# A nanobody against an Acidimicrobiia acyl carrier protein

The surface covered by this nanobody lay on an acyl carrier protein from Acidimicrobiia. It combined nonpolar helical side chains, a pair of glutamates and the exposed backbone where two helices gave way to loops. Every structure and every effect on binding described here was predicted by computer, not measured.

Target sequence: MKTLTNEAANAIVVEAICAVAPDTANELAGIGLDQDVFQALELDSMDHVNVITRIWEETGIEIAERDYGRLRTLDSLTTFLISAMGSGSERPKSV

Starting nanobody: QVQLQESGGGLVQPGGSLRLSCAASGTSFSTGGLGWYRQAPGKERELVASILRSGIAFYAESVEGRFTISRDNVKNTLYLQMNSLKPEDTAMYYCRDFRSNSWGQGTQVTVSS

The two are predicted to dock like this:
Amino acid sequence: MKTLTNEAANAIVVEAICAVAPDTANELAGIGLDQDVFQALELDSMDHVNVITRIWEETGIEIAERDYGRLRTLDSLTTFLISAMGSGSERPKSV
Amino acid sequence: QVQLQESGGGLVQPGGSLRLSCAASGTSFSTGGLGWYRQAPGKERELVASILRSGIAFYAESVEGRFTISRDNVKNTLYLQMNSLKPEDTAMYYCRDFRSNSWGQGTQVTVSS
């Protein structure tokens, strides 16, 4: 069963990518969760920053620049937001 | 630093309605997202509904169709309209401002005959 936090985090990430690169929406569904989504969609470093900025604008949840390099997959972005939107300070870590 | 205060909780029979409010003071709500959480006895706090800066809303499956989240940026207030309440909805309800990571102190909702 999906929780609200999981569903919300996934929707936020997908909407941010589609807002920055609307012509990629059809391809996005076919990209693996652990695949570099920016590389797969042929998006550059400015597009990556714009996606992170969009997430911050909608949610207010800040992503530190030191984390940008590891936040390049649907899974990593979703997991980051799930942690930030969850109750308490931190959820159990999973690899 | 925003300070949040929930109100509108109480005792209600199954099938009843309540409207929760979360007033911000100190500063206005941030421009980002807001959420309603709840914590039932013996359970972890869970996100029940959230609303983004753009107004897009998300709901837990257990409350979808019964609860409505809304915000009034002029009044600096977040709302949760809760209809068709069930005993399973009994919990302490909290609002959260995601940008500041500020929480209210909570308001109790009890659904019992």
């Amino acid at each position: 069963m999906k929780t609200l936090t999981n569903e919300a985090a996934n929707a936020i990430v997908v909407e941010a990518i589609c807002a920055v690169a609307p012509d990629t929406a059809n391809e996005l569904a076919g990209i693996g969760l652990d695949q570099d989504v920016f590389q797969a969609l042929e998006l550059d470093s400015m597009d990556h920053v714009n996606v992170i900025t969009r997430i911050w604008e909608e949610t207010g949840i800040e992503i530190a620049e030191r984390d940008y390099g590891r936040l390049r997959t649907l899974d990593s972005l979703t997991t980051f937001l799930i942690s930030a939107m969850g109750s308490g300070s931190e959820r159990p870590k999973s690899v | 630093q925003v300070q949040l205060q929930e109100s509108g909780g109480g005792l209600v029979q199954p099938g009843g309605s309540l409207r929760l409010s979360c007033a911000a003071s100190g500063t206005s709500f941030s421009t980002g997202g807001l959420g309603w959480y709840r914590q039932a006895p013996g359970k972890e706090r869970e996100l029940v509904a959230s609303i983004l800066r753009s107004g897009i809303a998300f709901y837990a499956e257990s409350v979808e169709g019964r609860f409505t989240i809304s915000r009034d940026n002029v009044k600096n207030t977040l709302y949760l309209q809760m209809n068709s309440l069930k005993p399973e909805d009994t919990a302490m309800y909290y609002c959260r401002d995601f940008r500041s990571n500020s929480w209210g102190q909570g308001t109790q909702v009890t659904v019992s005959s």

Residues are numbered sequentially along each chain, not by an antibody scheme. All mutations were in the nanobody, and each design was built on and compared with the reference, the best design up to that point.

## 1. I56W

Ile56 in CDR2 rested against the target's Glu15. Tryptophan here was expected to hurt greatly. No reliable pose emerged, possibly because the large indole could not fit beside Glu15.

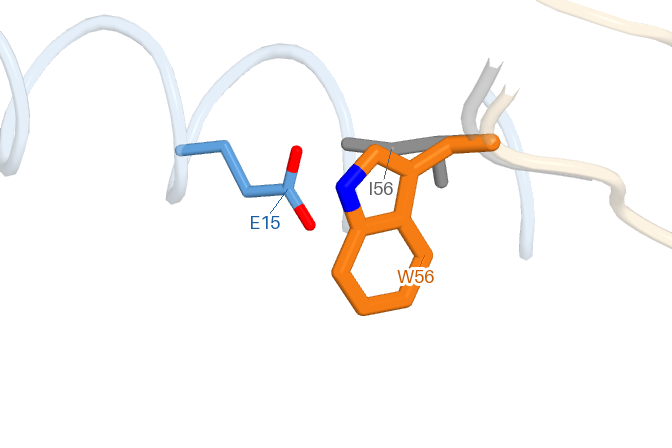
I56W overlaid on the reference pose near target Glu15, with the old side chain gray, the new one orange and the target blue. Each close-up shows one of several predicted models, with close polar atoms joined by dashes; the discussion ignores those that don't recur across predictions.

## 2. S54V

Ser54 in CDR2 hydrogen-bonded to the target's Glu58 through both backbone and side chain. The change was expected to hurt severely. The complex could not be placed with confidence; valine probably left the carboxylate facing methyl groups instead of a hydroxyl.

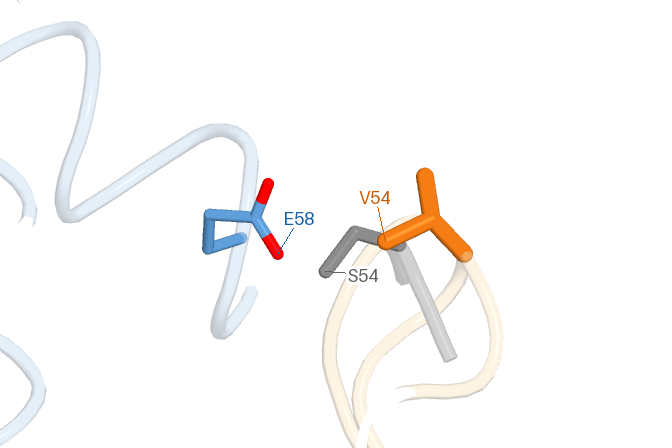
S54V overlaid on the reference pose beside target Glu58.

## 3. T31R+A57T+N101S

Thr31 in CDR1 grazed the target's Glu57, while Ala57 in CDR2 and Asn101 in CDR3 had no lasting contacts. Together the mutations were expected to help, and this design became the reference. Arg31 still only grazed Glu57, Thr57 stayed clear, and Ser101 brushed target Arg91 and Lys93. The nanobody's Arg53 gained a backbone hydrogen bond to Glu58 and its Arg96 packed against Met85, while its Arg99 drew away from Trp56 and Gly60. No single mutation could be credited.

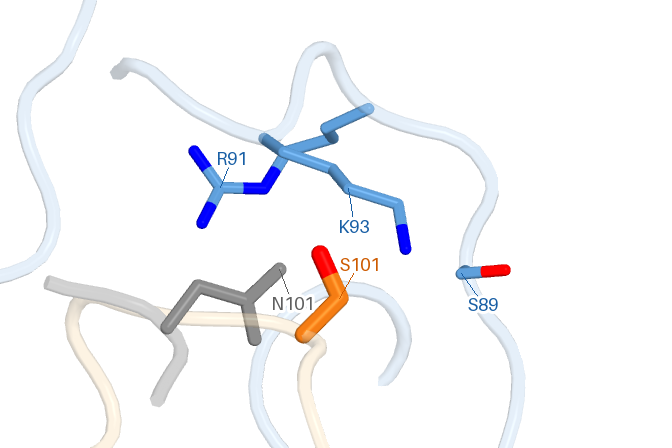
N101S with target Ser89, Arg91 and Lys93.

## 4. R96E

Arg96 in CDR3 hydrogen-bonded to the backbone of target Ala84 and Met85 and leaned on Met85. Reversing its charge was expected to hurt badly. The pose shifted, Glu96 bonded to target Ser89 instead, and the nanobody's Phe98 lost Ile61. Carbonyls at a helix end favor a positive hydrogen-bond donor, which likely explained why glutamate could not substitute.

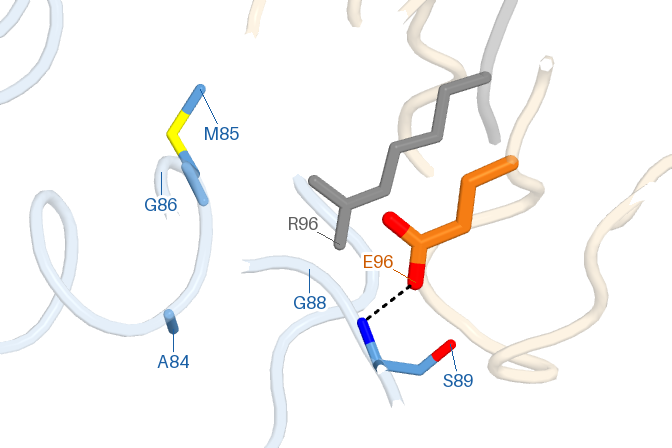
R96E with target Ala84, Met85, Gly86 and Ser89.

## 5. R31N

Arg31 made only glancing contact with the target's Glu57. Asparagine was expected to make little difference. It kept that light touch, suggesting that the positive charge contributed little.

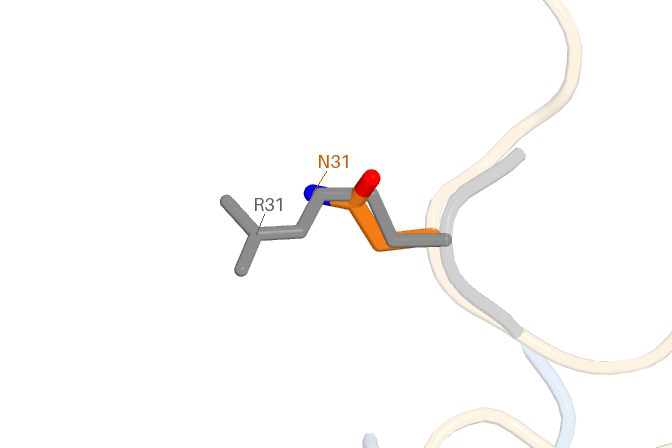
R31N, with no target residue close enough to draw.

## 6. S54P+F98E+S102T

Ser54 bonded to target Glu58. In CDR3, Phe98 packed against target Ile61 and Met85, and Ser102 had no steady partner. The combination was expected to hurt greatly. No dependable pose was found. Proline lacks both of serine's donors, and glutamate put a charge at a nonpolar patch; either could have been responsible.

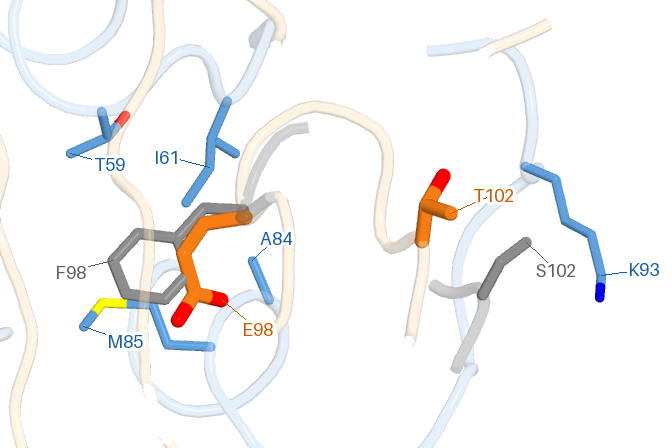
F98E and S102T overlaid on the reference pose, with target Thr59, Ile61, Ala84, Met85 and Lys93.

## 7. R31S

Serine replaced Arg31, which skimmed the target's Glu57. Binding was expected to stay about the same. Ser31 made no steady contact, so a long side chain appeared unnecessary.

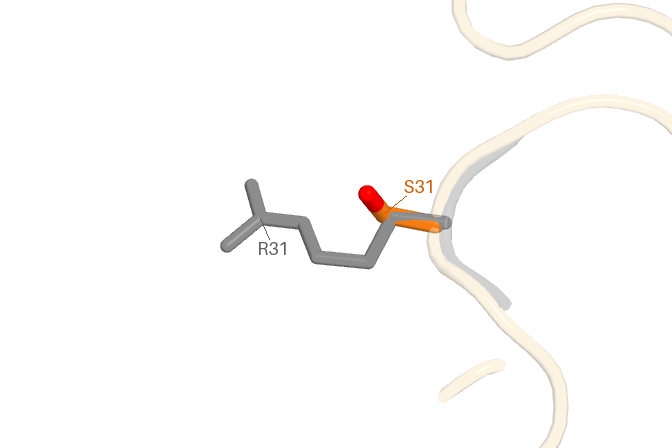
R31S, with no target residue within drawing range.

## 8. R31L

This time leucine took the place of Arg31 at the fringe of target Glu57. It was expected neither to help nor to hurt. Leu31 found no partner, and the nanobody's Arg96 lost its hold on Met85 without evident cost.

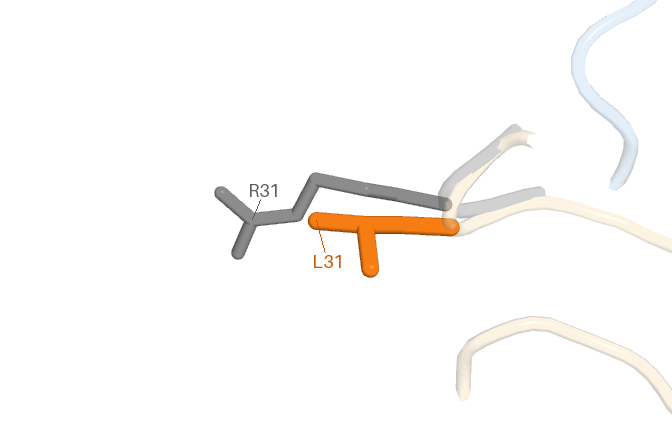
R31L, shown without target residues because none lay close enough.

## 9. S54G

Glycine removed the Ser54 side chain that bonded to target Glu58. This was expected to hurt. Gly54 scarcely reached Glu58, and neighboring Arg53 lost a backbone hydrogen bond to it. Since glycine adds no bulk, the result pointed to a need for the hydroxyl, though added loop flexibility may also have mattered.

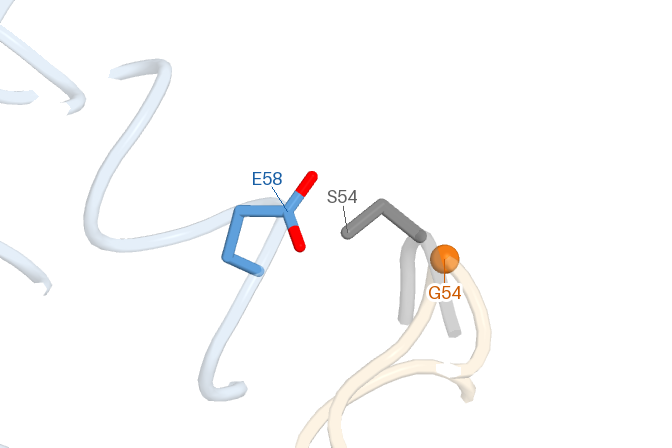
S54G beside target Glu58.

## 10. G32S+S54K+R99N

Gly32 in CDR1 lay lightly along target Glu57 to Gly60, Ser54 bonded to Glu58, and Arg99 in CDR3 brushed Thr59 and Gly60. These mutations were expected to hurt substantially. In a shifted pose, Ser32 grazed only Thr59 and Gly60, Lys54 lay against both glutamates with just a backbone bond to Glu58, and Asn99 bonded to the backbone of Gly60 and Glu62. The nanobody's Gly33, Leu52 and Arg53 each lost a contact with Glu58, a disruption that probably outweighed the new bonds.

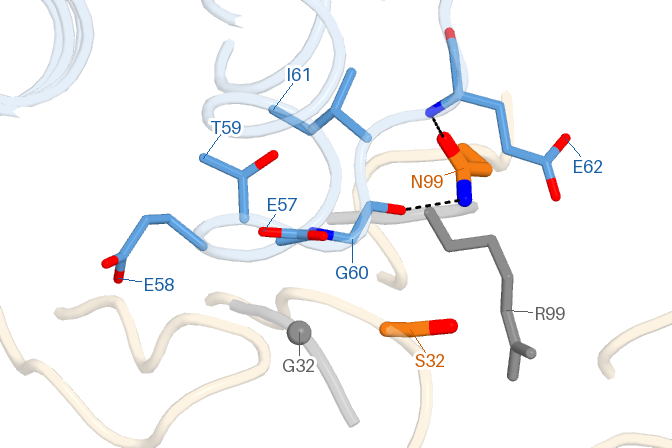
R99N and G32S along target Glu57 to Glu62.

## 11. S50M

Ser50 in CDR2 had no steady contact with the target. Methionine was expected to help, and the design became the reference. Met50 packed against target Met85, although the nanobody's Arg96 stopped doing so and Arg53 lost a backbone bond to Glu58. The longer, flexible side chain probably filled nonpolar space that serine could not reach.

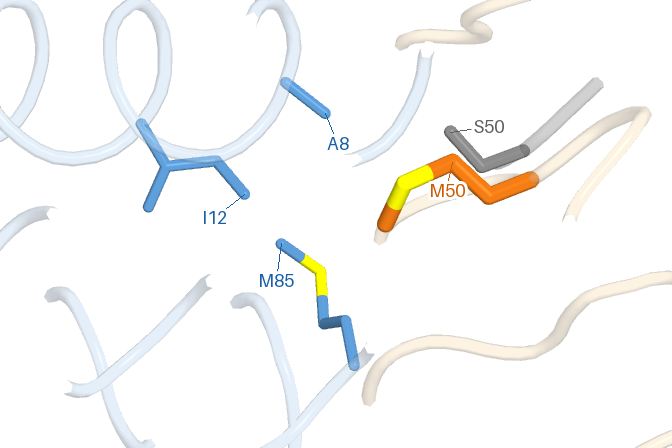
S50M with target Ala8, Ile12 and Met85.

## 12. S28D

Ser28 in CDR1 stood clear of the target. Aspartate was expected to help and was carried into the reference. Asp28 made no steady contact either, but the nanobody's Tyr37 now packed against Ser87 and its Arg99 against Gly60. The contacts gave no direct explanation, so the effect may have been indirect.

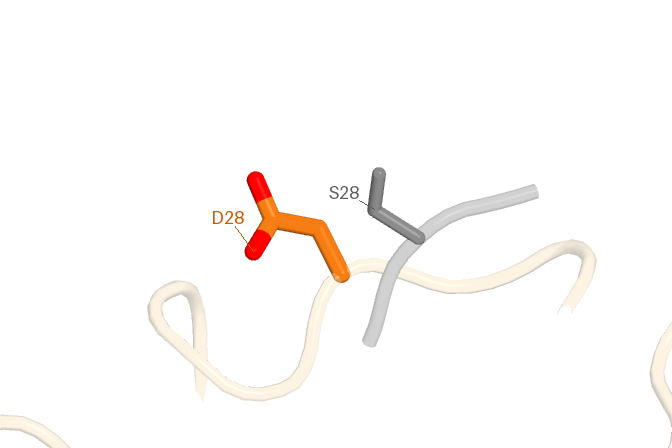
S28D, with no target residue near enough to show.

## 13. G32N

Gly32 ran alongside target Glu57 to Gly60, touching lightly. Adding a side chain was expected to hurt. Asn32 grazed the same stretch except Glu57 and formed no hydrogen bond. Glycine's small size or backbone freedom may have suited this close approach.

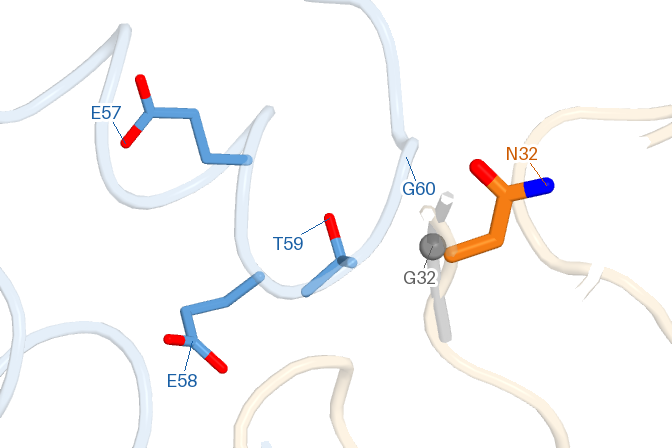
G32N beside target Glu57, Glu58, Thr59 and Gly60.

## 14. L52R+R96D+S101W

Leu52 in CDR2 packed against target Ile12 and Glu58, Arg96 bonded to the backbone of Ala84 to Gly86, and Ser101 had no stable contact. The three mutations were expected to hurt severely. No convincing pose remained. Aspartate repeated the charge reversal of design 4 and arginine brought charge to Ile12, but their effects could not be separated from the tryptophan's.

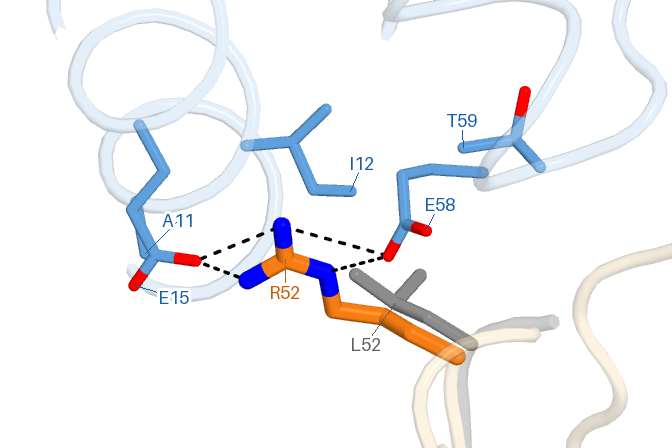
L52R with target Ala11, Ile12, Glu15, Glu58 and Thr59.

## 15. G26N+R99Y+S100D

Arg99 rested on target Gly60, whereas Gly26 in CDR1 and Ser100 in CDR3 had no steady partners. This set was expected to hurt. Tyr99 kept the Gly60 contact, the other two stayed clear, and the nanobody's Tyr37 lost its packing on Ser87. The contacts did not identify a culprit.

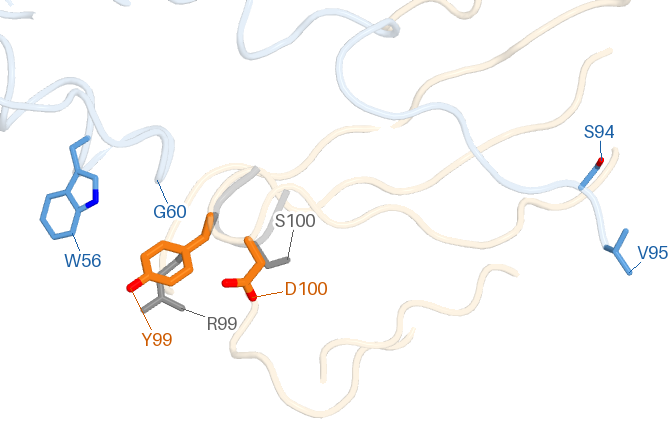
R99Y and S100D with target Trp56, Gly60, Ser94 and Val95.

## 16. F98L

Phe98 covered the target's Ile61 and Met85. Leucine was expected to leave binding essentially unchanged. It kept both contacts, suggesting that this patch needed a nonpolar side chain but not a ring.

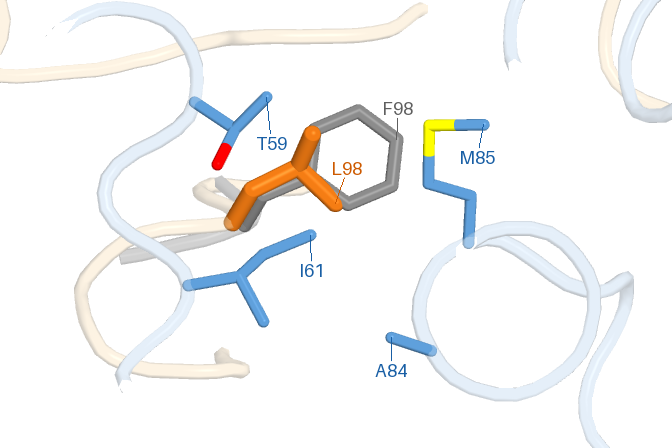
F98L with target Thr59, Ile61, Ala84 and Met85.

## 17. F58M

Phe58 in CDR2 lay across target Ala8, Ala11 and Ile12. No appreciable change was expected from methionine. Met58 packed only against Ala8, so partial coverage of this helix face seemed sufficient.

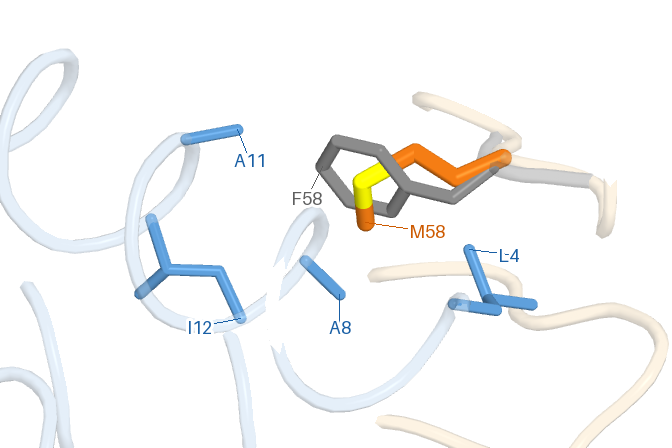
F58M with target Leu4, Ala8, Ala11 and Ile12.

## 18. R31K

Arg31 still sat at the edge of target Glu57. Lysine was expected to perform about equally. It kept the faint contact, consistent with a peripheral, tolerant position.

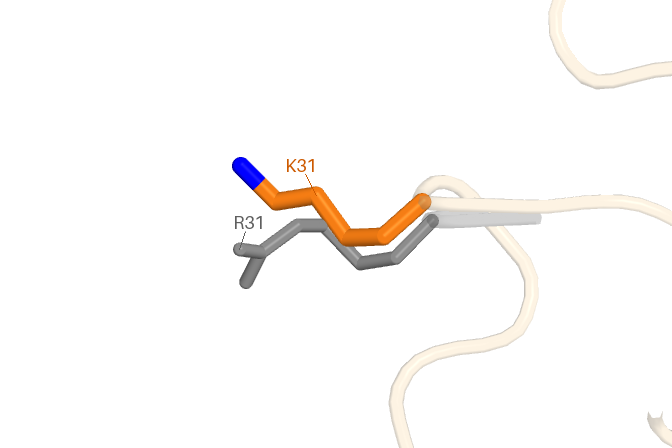
R31K, with no target residue close enough to appear.

## 19. S101G

Ser101 had no persistent target contact in the reference. Glycine was expected to have little effect. It made no contact either, and the nanobody's Arg45 lost its packing on Ser87 at no apparent cost.

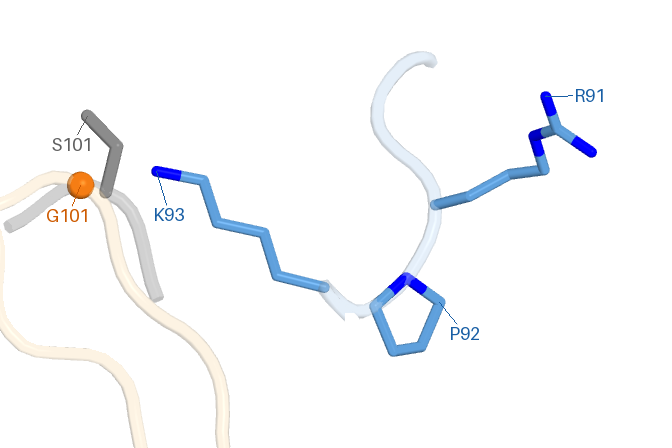
S101G with target Arg91, Pro92 and Lys93.

## What the target favored

Design 12, carrying S28D+T31R+S50M+A57T+N101S, was the best overall. Its interface was predicted with confidence, and it was expected to bind far better than the starting nanobody.

Final nanobody: QVQLQESGGGLVQPGGSLRLSCAASGTDFSRGGLGWYRQAPGKERELVAMILRSGITFYAESVEGRFTISRDNVKNTLYLQMNSLKPEDTAMYYCRDFRSSSWGQGTQVTVSS

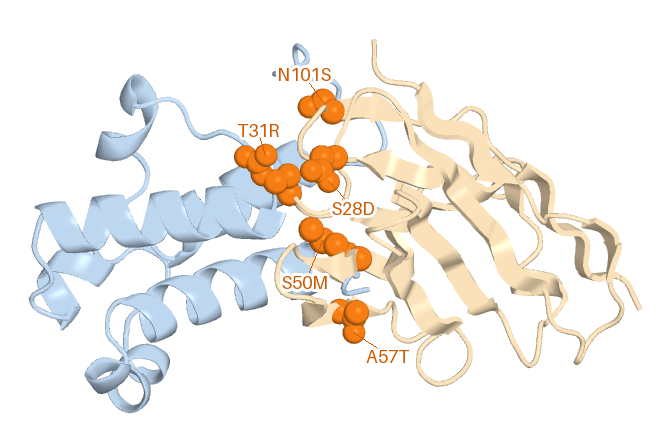
The final complex, with the target pale blue, the nanobody pale orange and the mutated side chains as orange spheres.

The predictions favored two polar anchors. At the target's Glu58, the nanobody's Ser54 supplied a small hydroxyl donor, supported by a salt bridge from Arg53 and a backbone bond from Gly33 to adjacent Thr59. At the target's Ala84 to Gly86, Arg96 donated hydrogen bonds to the backbone, while framework Tyr37 and Arg45 held Met85 and Ser87.

Around these anchors, the predictions favored nonpolar cover from the nanobody: Met50 on Met85, phenylalanine or leucine at 98 on Ile61 and Met85, Leu52 on Ile12, and phenylalanine or methionine at 58 on Ala8. Framework Leu47 and Ala60 covered Leu4. Aspartate was preferred to serine at nanobody position 28 for unclear reasons, and position 31 accepted varied side chains.

The predictions argued against replacing Ser54, an acid at 96, tryptophan at 56 and asparagine in place of Gly32. Charges at 52 and 98 also looked unfavorable, although they were tried only alongside other mutations.